# Mutations at the interface between a minibinder and a cell wall hydrolase

The target was a cell wall hydrolase, or possibly one domain of it, with this sequence: MDMQSLELDVACYATAVYHEVNTRSLEEKVGVINVIRNRLHSGLWGYSVCSVVYANNQFAVQDQSHSPVNEKAYLETKLLVIDTIVHNKYANPVANALYFHDDSIPPKKVWFGKRKKTHIGRMVFY

The binder was a helical miniprotein of 92 residues, with this starting sequence: SELTPEEQKEHLKRILASIKVLMGELGEYMAEFAKEAPKMSPEKRAKEAKERAEGISAFAQLLEKVAKGVKTPDPAALEQIPSAPRQVQALL

Backbone model:
Amino acid sequence: MDMQSLELDVACYATAVYHEVNTRSLEEKVGVINVIRNRLHSGLWGYSVCSVVYANNQFAVQDQSHSPVNEKAYLETKLLVIDTIVHNKYANPVANALYFHDDSIPPKKVWFGKRKKTHIGRMVFY
Amino acid sequence: SELTPEEQKEHLKRILASIKVLMGELGEYMAEFAKEAPKMSPEKRAKEAKERAEGISAFAQLLEKVAKGVKTPDPAALEQIPSAPRQVQALL
Repeated sequence: MDMQSLELDVACYATAVYHEVNTRSLEEKVGVINVIRNRLHSGLWGYSVCSVVYANNQFAVQDQSHSPVNEKAYLETKLLVIDTIVHNKYANPVANALYFHDDSIPPKKVWFGKRKKTHIGRMVFY
Repeated sequence: SELTPEEQKEHLKRILASIKVLMGELGEYMAEFAKEAPKMSPEKRAKEAKERAEGISAFAQLLEKVAKGVKTPDPAALEQIPSAPRQVQALL
């Protein structure tokens, strides 16, 4: 993977994590990073990190396009992505999860009921 | 960048493998329901059956989107995200 392709991947991961879970714990953020990676490996949401992140109505990245309001937090998010994806610093806390939501929302009970649910903080991954 | 023919073949292989896994999970979900349904009250069985029907519908919708994506190159798929950030689109 060349540096330009890696730079794009990190930016798209970080955009998703920043807008979805910026205020959450480290483990919750690593969980979201791994959901994106699991989706990438599945091929079902496209063949690039950015196609996964920008797939229609999947992540809260619409209208946050022009710049992150908190540049320091965004940089810290990019560093976390690098640590997770490039350096493999953190174990995958969510196994093969493809979905997540806040635990205040009742879980959808469709076929996802067979998937192992992993609770991290106030989030549910499945 | 555009996928080479070899990369496209590998991508399709990943899609098919993933569909097989999800089909298996759905099959186990339905088999579990079939085993447990006779033990349920009629009201609980109807509620659980409705949830399974919604799951089948959701899976069919996922397959439909995947089939459209396989026929549409990634740049065209990204054009169907009209609110995608200009900075990120410039990177793609």

The site comprised two main patches of helix and loop on the target. One ran from L40 to Y47, and the other from K109 to R115, where the aromatic W111 and F112 lay among positively charged residues. The binder faced both with helices 1 and 2.

All structures and binding effects described here were computed and would need to be confirmed by experiment. Each variant was compared with the template, meaning the best design up to that point.

## Helix 1 across the two patches

The mutation R14V replaced a binder arginine that only grazed target L40, H41 and S42. Predicted binding was greatly reduced, and the starting design remained the template. The variant could not be placed reliably on the target. Such light contacts did not explain so large a loss, although valine's low helix propensity may have contributed.

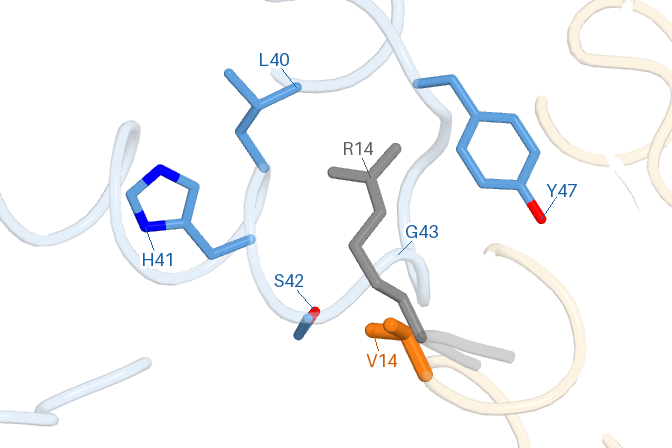
R14V beside target L40, H41, S42, G43 and Y47, with the old side chain in gray, the new one in orange and target residues in blue. Each close-up shows one of several predicted models, with close polar atoms joined by dashes; only those that persist from model to model count as bonds in the text.

E25Y put a tyrosine in place of the glutamate that lay against target R115 and formed a salt bridge with it. This variant was expected to be a weaker binder and was set aside. No dependable model of the complex emerged, plausibly because a neutral ring could not replace the charge pair.

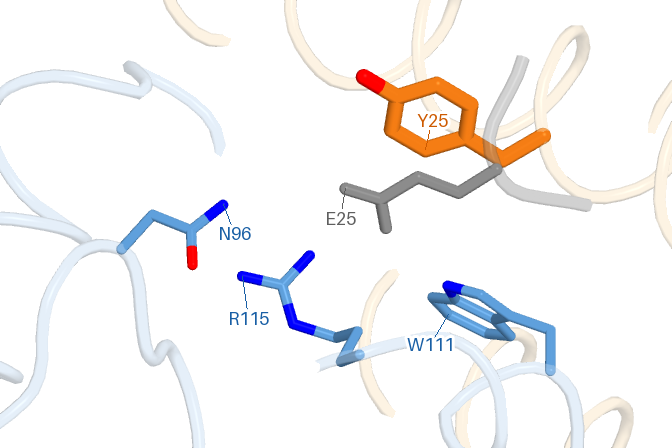
E25Y overlaid on the template complex, with target N96, W111 and R115.

## Around the target's L44 loop

In helix 2, K65N changed a lysine that had no persistent contact with the target. Predicted binding was improved, and the variant became the template. N65 only brushed target Q58, but the binder shifted so that its L62 met target L44 and W45, and its V70 met W45. The gain may have come from this added hydrophobic packing more than from the asparagine's own contact.

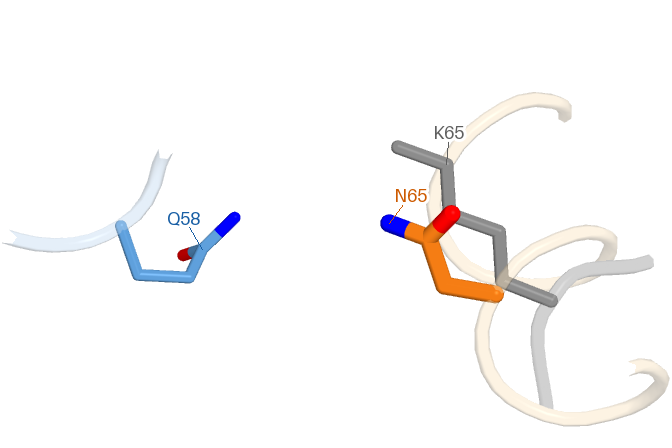
K65N with target Q58.

I19V removed one carbon from a helix 1 side chain that rested on target L44. Predicted binding was essentially unchanged, so I19 was kept. The valine scarcely reached L44, and the binder moved, losing the contacts of L22 with target F112 and A58 with target W111, as well as the salt bridge from E32 to target K114. These interactions appeared dispensable in this setting.

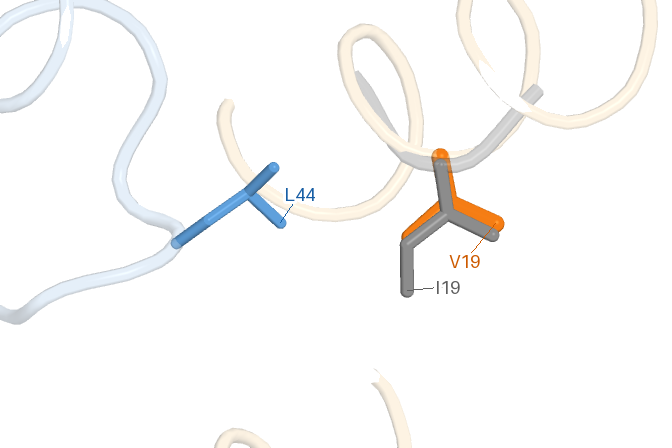
I19V with target L44.

H11V replaced the helix 1 histidine that lay against target G43, G46 and Y47. The variant was inferior by the score and was dropped. Valine kept only a marginal contact with Y47. As the binder shifted, E28 reached target K114, while E32 lost its salt bridge and V70 left target W45 and S51. A flat ring probably fitted this glycine-rich loop better than a short, branched side chain.

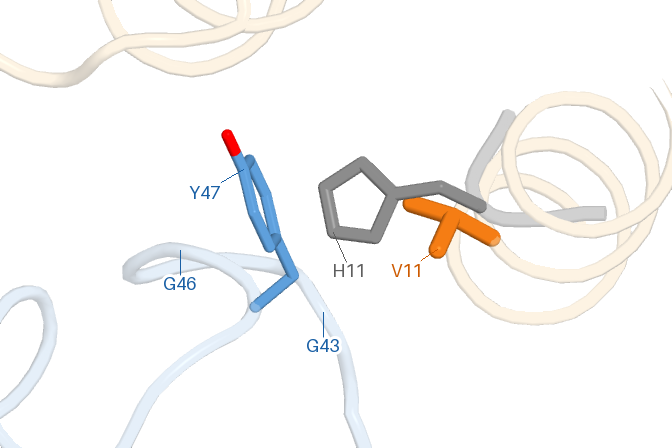
H11V with target G43, G46 and Y47.

S18R/F59I altered a serine that touched target S42 and L44 and hydrogen-bonded to the S42 backbone, together with a phenylalanine that contacted target W111 in the starting design. The pair was predicted to destabilize the complex severely and was not retained. No reliable binding position was found. Crowding by arginine and loss of aromatic packing were both plausible causes, but this variant could not separate them.

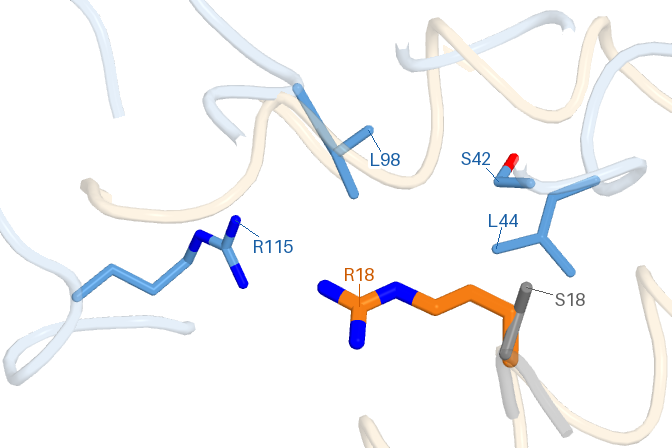
S18R overlaid on the template complex, with target S42, L44, L98 and R115.

## Helix 3, outside the contact surface

P75K/P82M replaced two helix 3 prolines, neither in lasting contact with the target. The variant was far superior by the score and became the template, with K65N retained. Neither new residue engaged the target. The binder shifted and gave up contacts from A58 to target W111 and from V70 to target W45 and S51, so contacts did not account for the gain. Proline lacks the backbone NH used in helical hydrogen bonds, and replacing one or both may have favored the binder's fold.

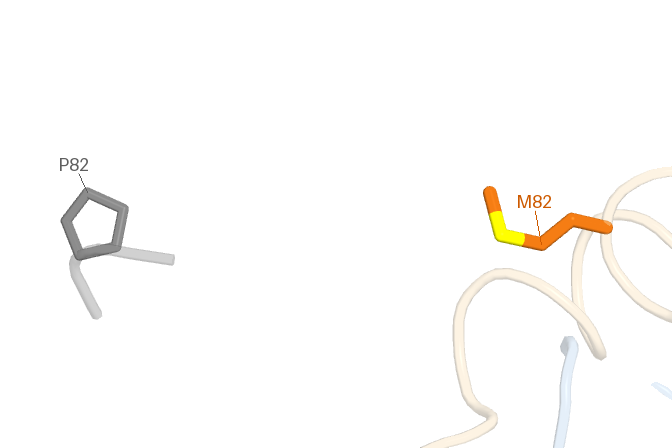
P82M with the earlier binder superimposed on the variant, and no target residue near enough to be drawn.

## Along the contact face of helix 1

Y29F removed the hydroxyl from a binder tyrosine that, in this template, rested on target F112 and G113. The score hardly moved, and Y29 stayed. The phenylalanine contacted target G113 and K114, while binder N65 gained a hydrogen bond to target N56. The hydroxyl seemed to contribute little.

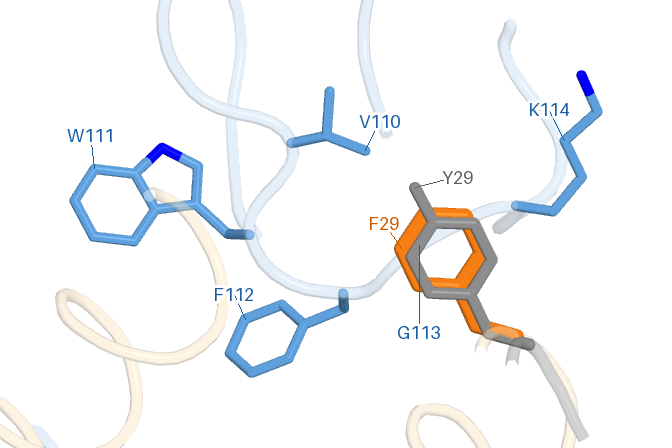
Y29F with target V110, W111, F112, G113 and K114.

S18F changed only the serine that sat against target S42 and L44 and bonded to the S42 backbone. The result was a much poorer predicted binder, which was discarded. Its placement on the target was uncertain. Phenylalanine could not supply the hydrogen bond and was probably too bulky, a reading also consistent with S18R/F59I.

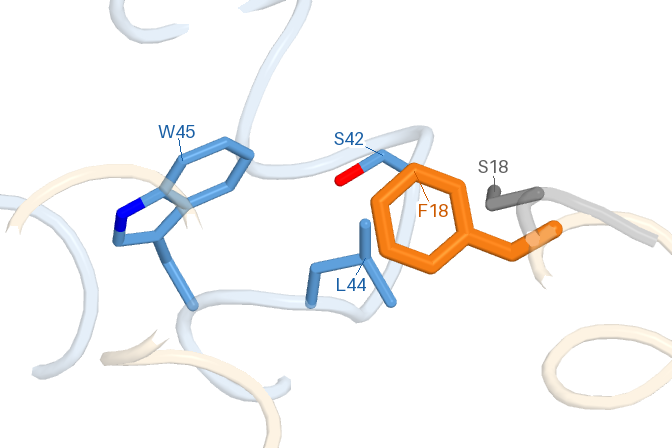
S18F overlaid on the template complex, with target S42, L44 and W45.

E25G deleted the side chain that formed the salt bridge with target R115. Predicted binding was sharply reduced, and the template stood. Glycine made only a faint contact with target G113, and the binder moved, losing a backbone hydrogen bond from its S1 to target Y47. Besides removing the charge, glycine may have loosened helix 1.

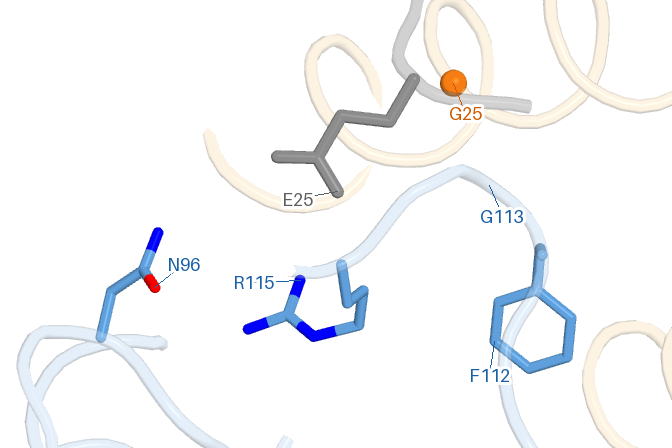
E25G with target N96, F112, G113 and R115.

E32H/E54R replaced two binder glutamates: E32 lay against target K114 in a salt bridge, and E54 in helix 2 grazed target K109. This variant was expected to be a far weaker binder and was rejected. It adopted a different binding arrangement, with H32 on target V110 and W111 and R54 making no consistent contact. Making the binder more positive probably suited this basic patch poorly, although neither mutation was tested alone.

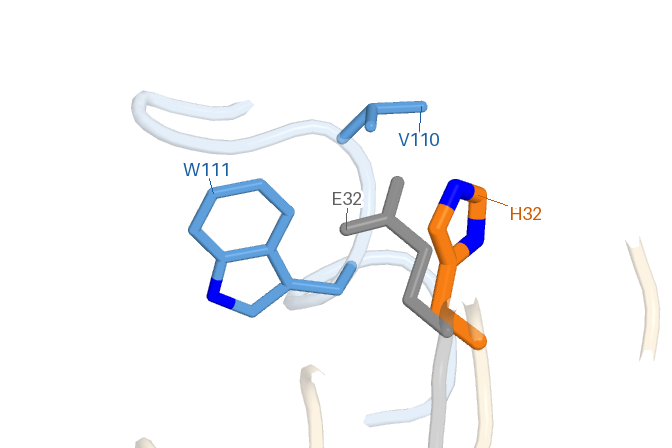
E32H with target V110 and W111, and the earlier binder superimposed on the variant.

E25R reversed the charge of the glutamate paired with target R115. The mutation was predicted to destabilize the complex greatly and was not adopted. The binder had no well-defined position, as might follow from repulsion between the two arginines. Together with the tyrosine and glycine variants, this pointed to a need for negative charge here.

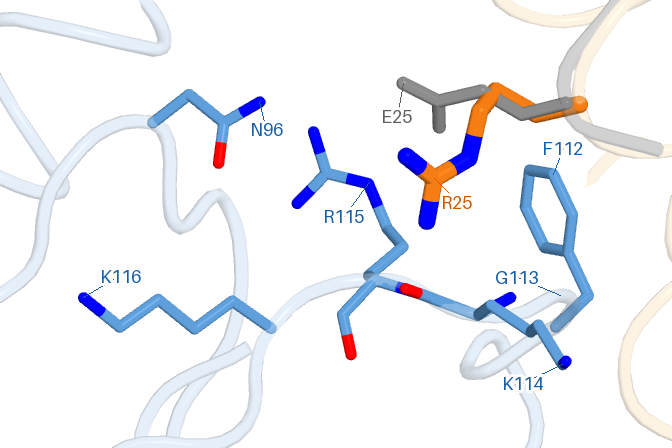
E25R overlaid on the template complex, with target N96 and F112 through K116.

H11T/L22V shortened two helix 1 residues, the histidine on target Y47 and the leucine on target L98 and F112. The variant was far inferior by the score, and both original residues stayed. The complex could not be modelled with confidence. Packing may have weakened at both patches at once, in keeping with H11V, but the share due to L22V was unknown.

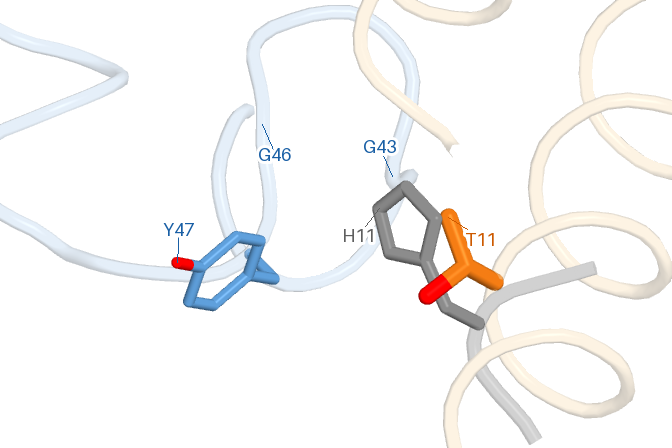
H11T overlaid on the template complex, with target G43, G46 and Y47.

## Helix 2 across the two patches

R52F exchanged a binder arginine with no regular target contact for phenylalanine. The variant was a better predicted binder and became the template. F52 itself only skimmed target W111. Elsewhere, binder E7 and E10 came against target Y47, and R14 formed a hydrogen bond to the target L40 backbone, while the S1 hydrogen bond and E32 salt bridge were lost. The benefit may have been indirect, perhaps from removing a positive charge near the basic patch.

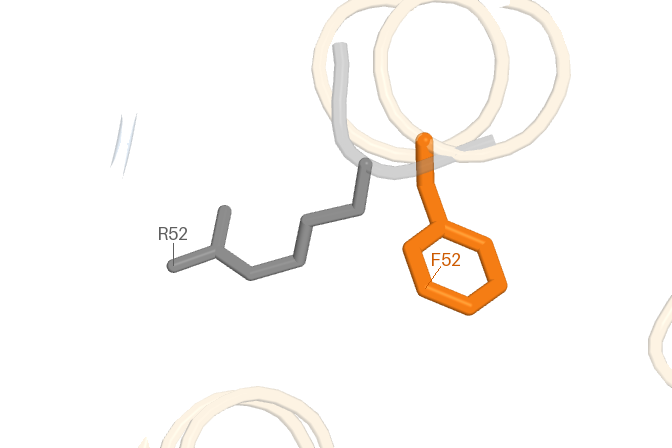
R52F, with no target residue near enough to be drawn.

L62N substituted a polar side chain of similar size for the leucine packed against target L44 and W45. Predicted binding was much reduced, so the leucine was retained. Asparagine made only slight contact with those residues. Binder Y29 reached target F112, but the recently gained contacts of E7, E10 and R14 disappeared. An amide was probably a poor match for this hydrophobic surface.

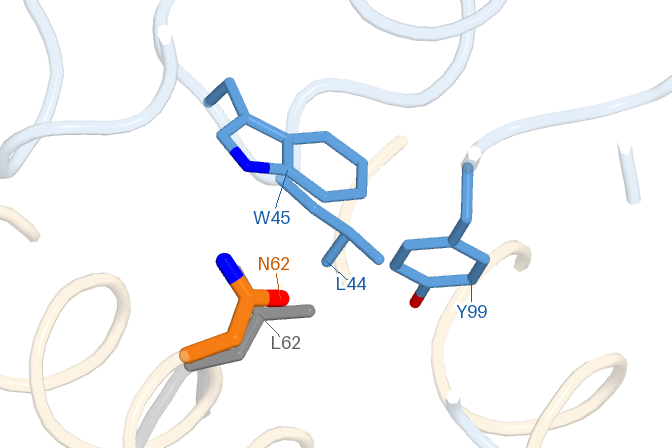
L62N with target L44, W45 and Y99.

E48W replaced the glutamate that formed a salt bridge with target K114 in this template. The variant was expected to be a much weaker binder and went no further. Tryptophan found no stable contact. The binder shifted, bringing V70 onto target W45, S51 and A55, but separating E7 and E10 from target Y47 and breaking the hydrogen bond from H11 to the target G43 backbone. The new packing apparently could not offset these losses and that of the charge pair.

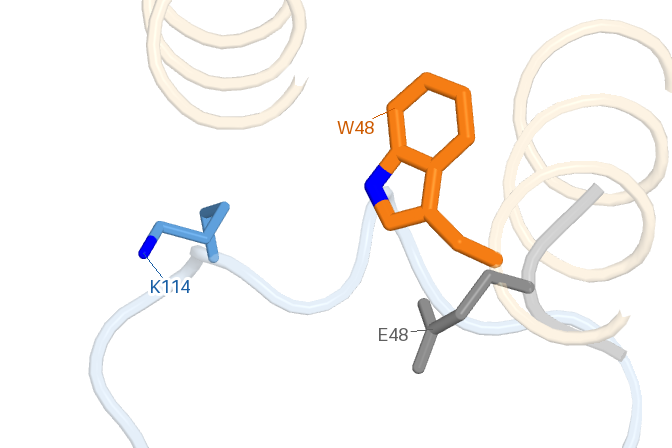
E48W with target K114.

## Beside target W111 and F112

F52A removed the binder ring that lightly touched target W111. Predicted binding was about the same, and the template kept F52. Alanine just reached target F112, while binder L22 gained contact with target L98 and Y29 lost contact with W111. Because alanine served about as well as phenylalanine, the earlier gain probably reflected the removal of arginine.

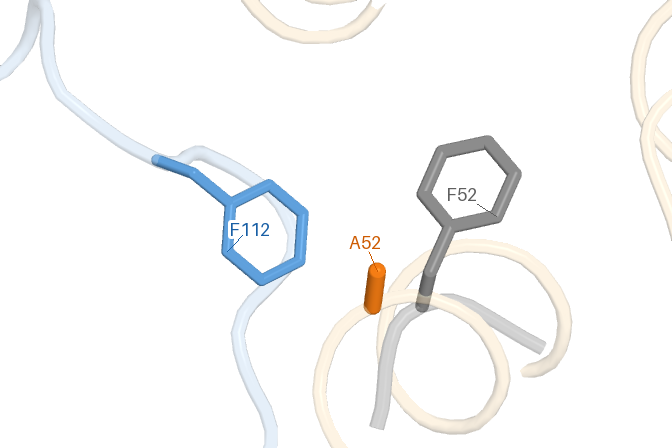
F52A with target F112.

Y29H placed a smaller ring where the binder tyrosine leaned on target W111 and K114. The variant was comparable by the score and did not replace the template. Histidine kept both contacts and added target G113, and binder A58 met target V110. As with Y29F, the position appeared to accept a different aromatic ring.

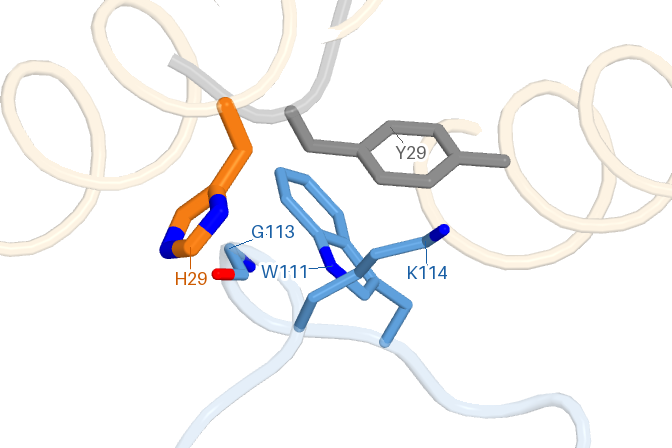
Y29H with target W111, G113 and K114.

## The interface as a whole

The best design carried R52F/K65N/P75K/P82M. It was expected to be a far stronger binder than the starting design, and its interface was modelled with confidence. All four mutations replaced residues that had lacked persistent target contacts.

Its sequence was: SELTPEEQKEHLKRILASIKVLMGELGEYMAEFAKEAPKMSPEKRAKEAKEFAEGISAFAQLLENVAKGVKTPDKAALEQIMSAPRQVQALL

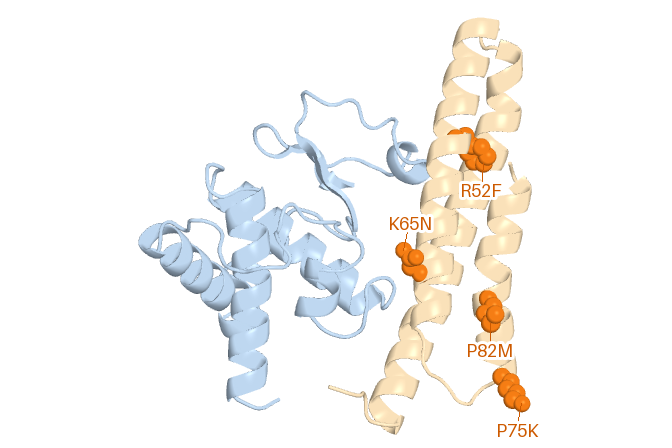
The final complex, with the target in pale blue, the binder in pale orange and side chains that differ from the start as orange spheres.

At the target's L40 to Y47 patch, the predictions favored a binder with histidine at position 11, arginine at 14, a small hydrogen-bonding serine at 18 and a hydrophobic leucine at 62. At the basic patch, they favored glutamates at 25 and 48, paired with target R115 and K114 respectively. Binder L22, L26 and F59 covered target W111 and F112, although none was mutated alone, and position 29 accepted tyrosine, phenylalanine or histidine.

Beyond these positions, the predictions preferred asparagine to lysine at 65, phenylalanine or alanine to arginine at 52, and joint replacement of the prolines at 75 and 82. They argued against bulk at 18, short branched residues at 11 or 14, a polar residue at 62, and removal or reversal of the negative charges paired with the target's basic patch in the final design.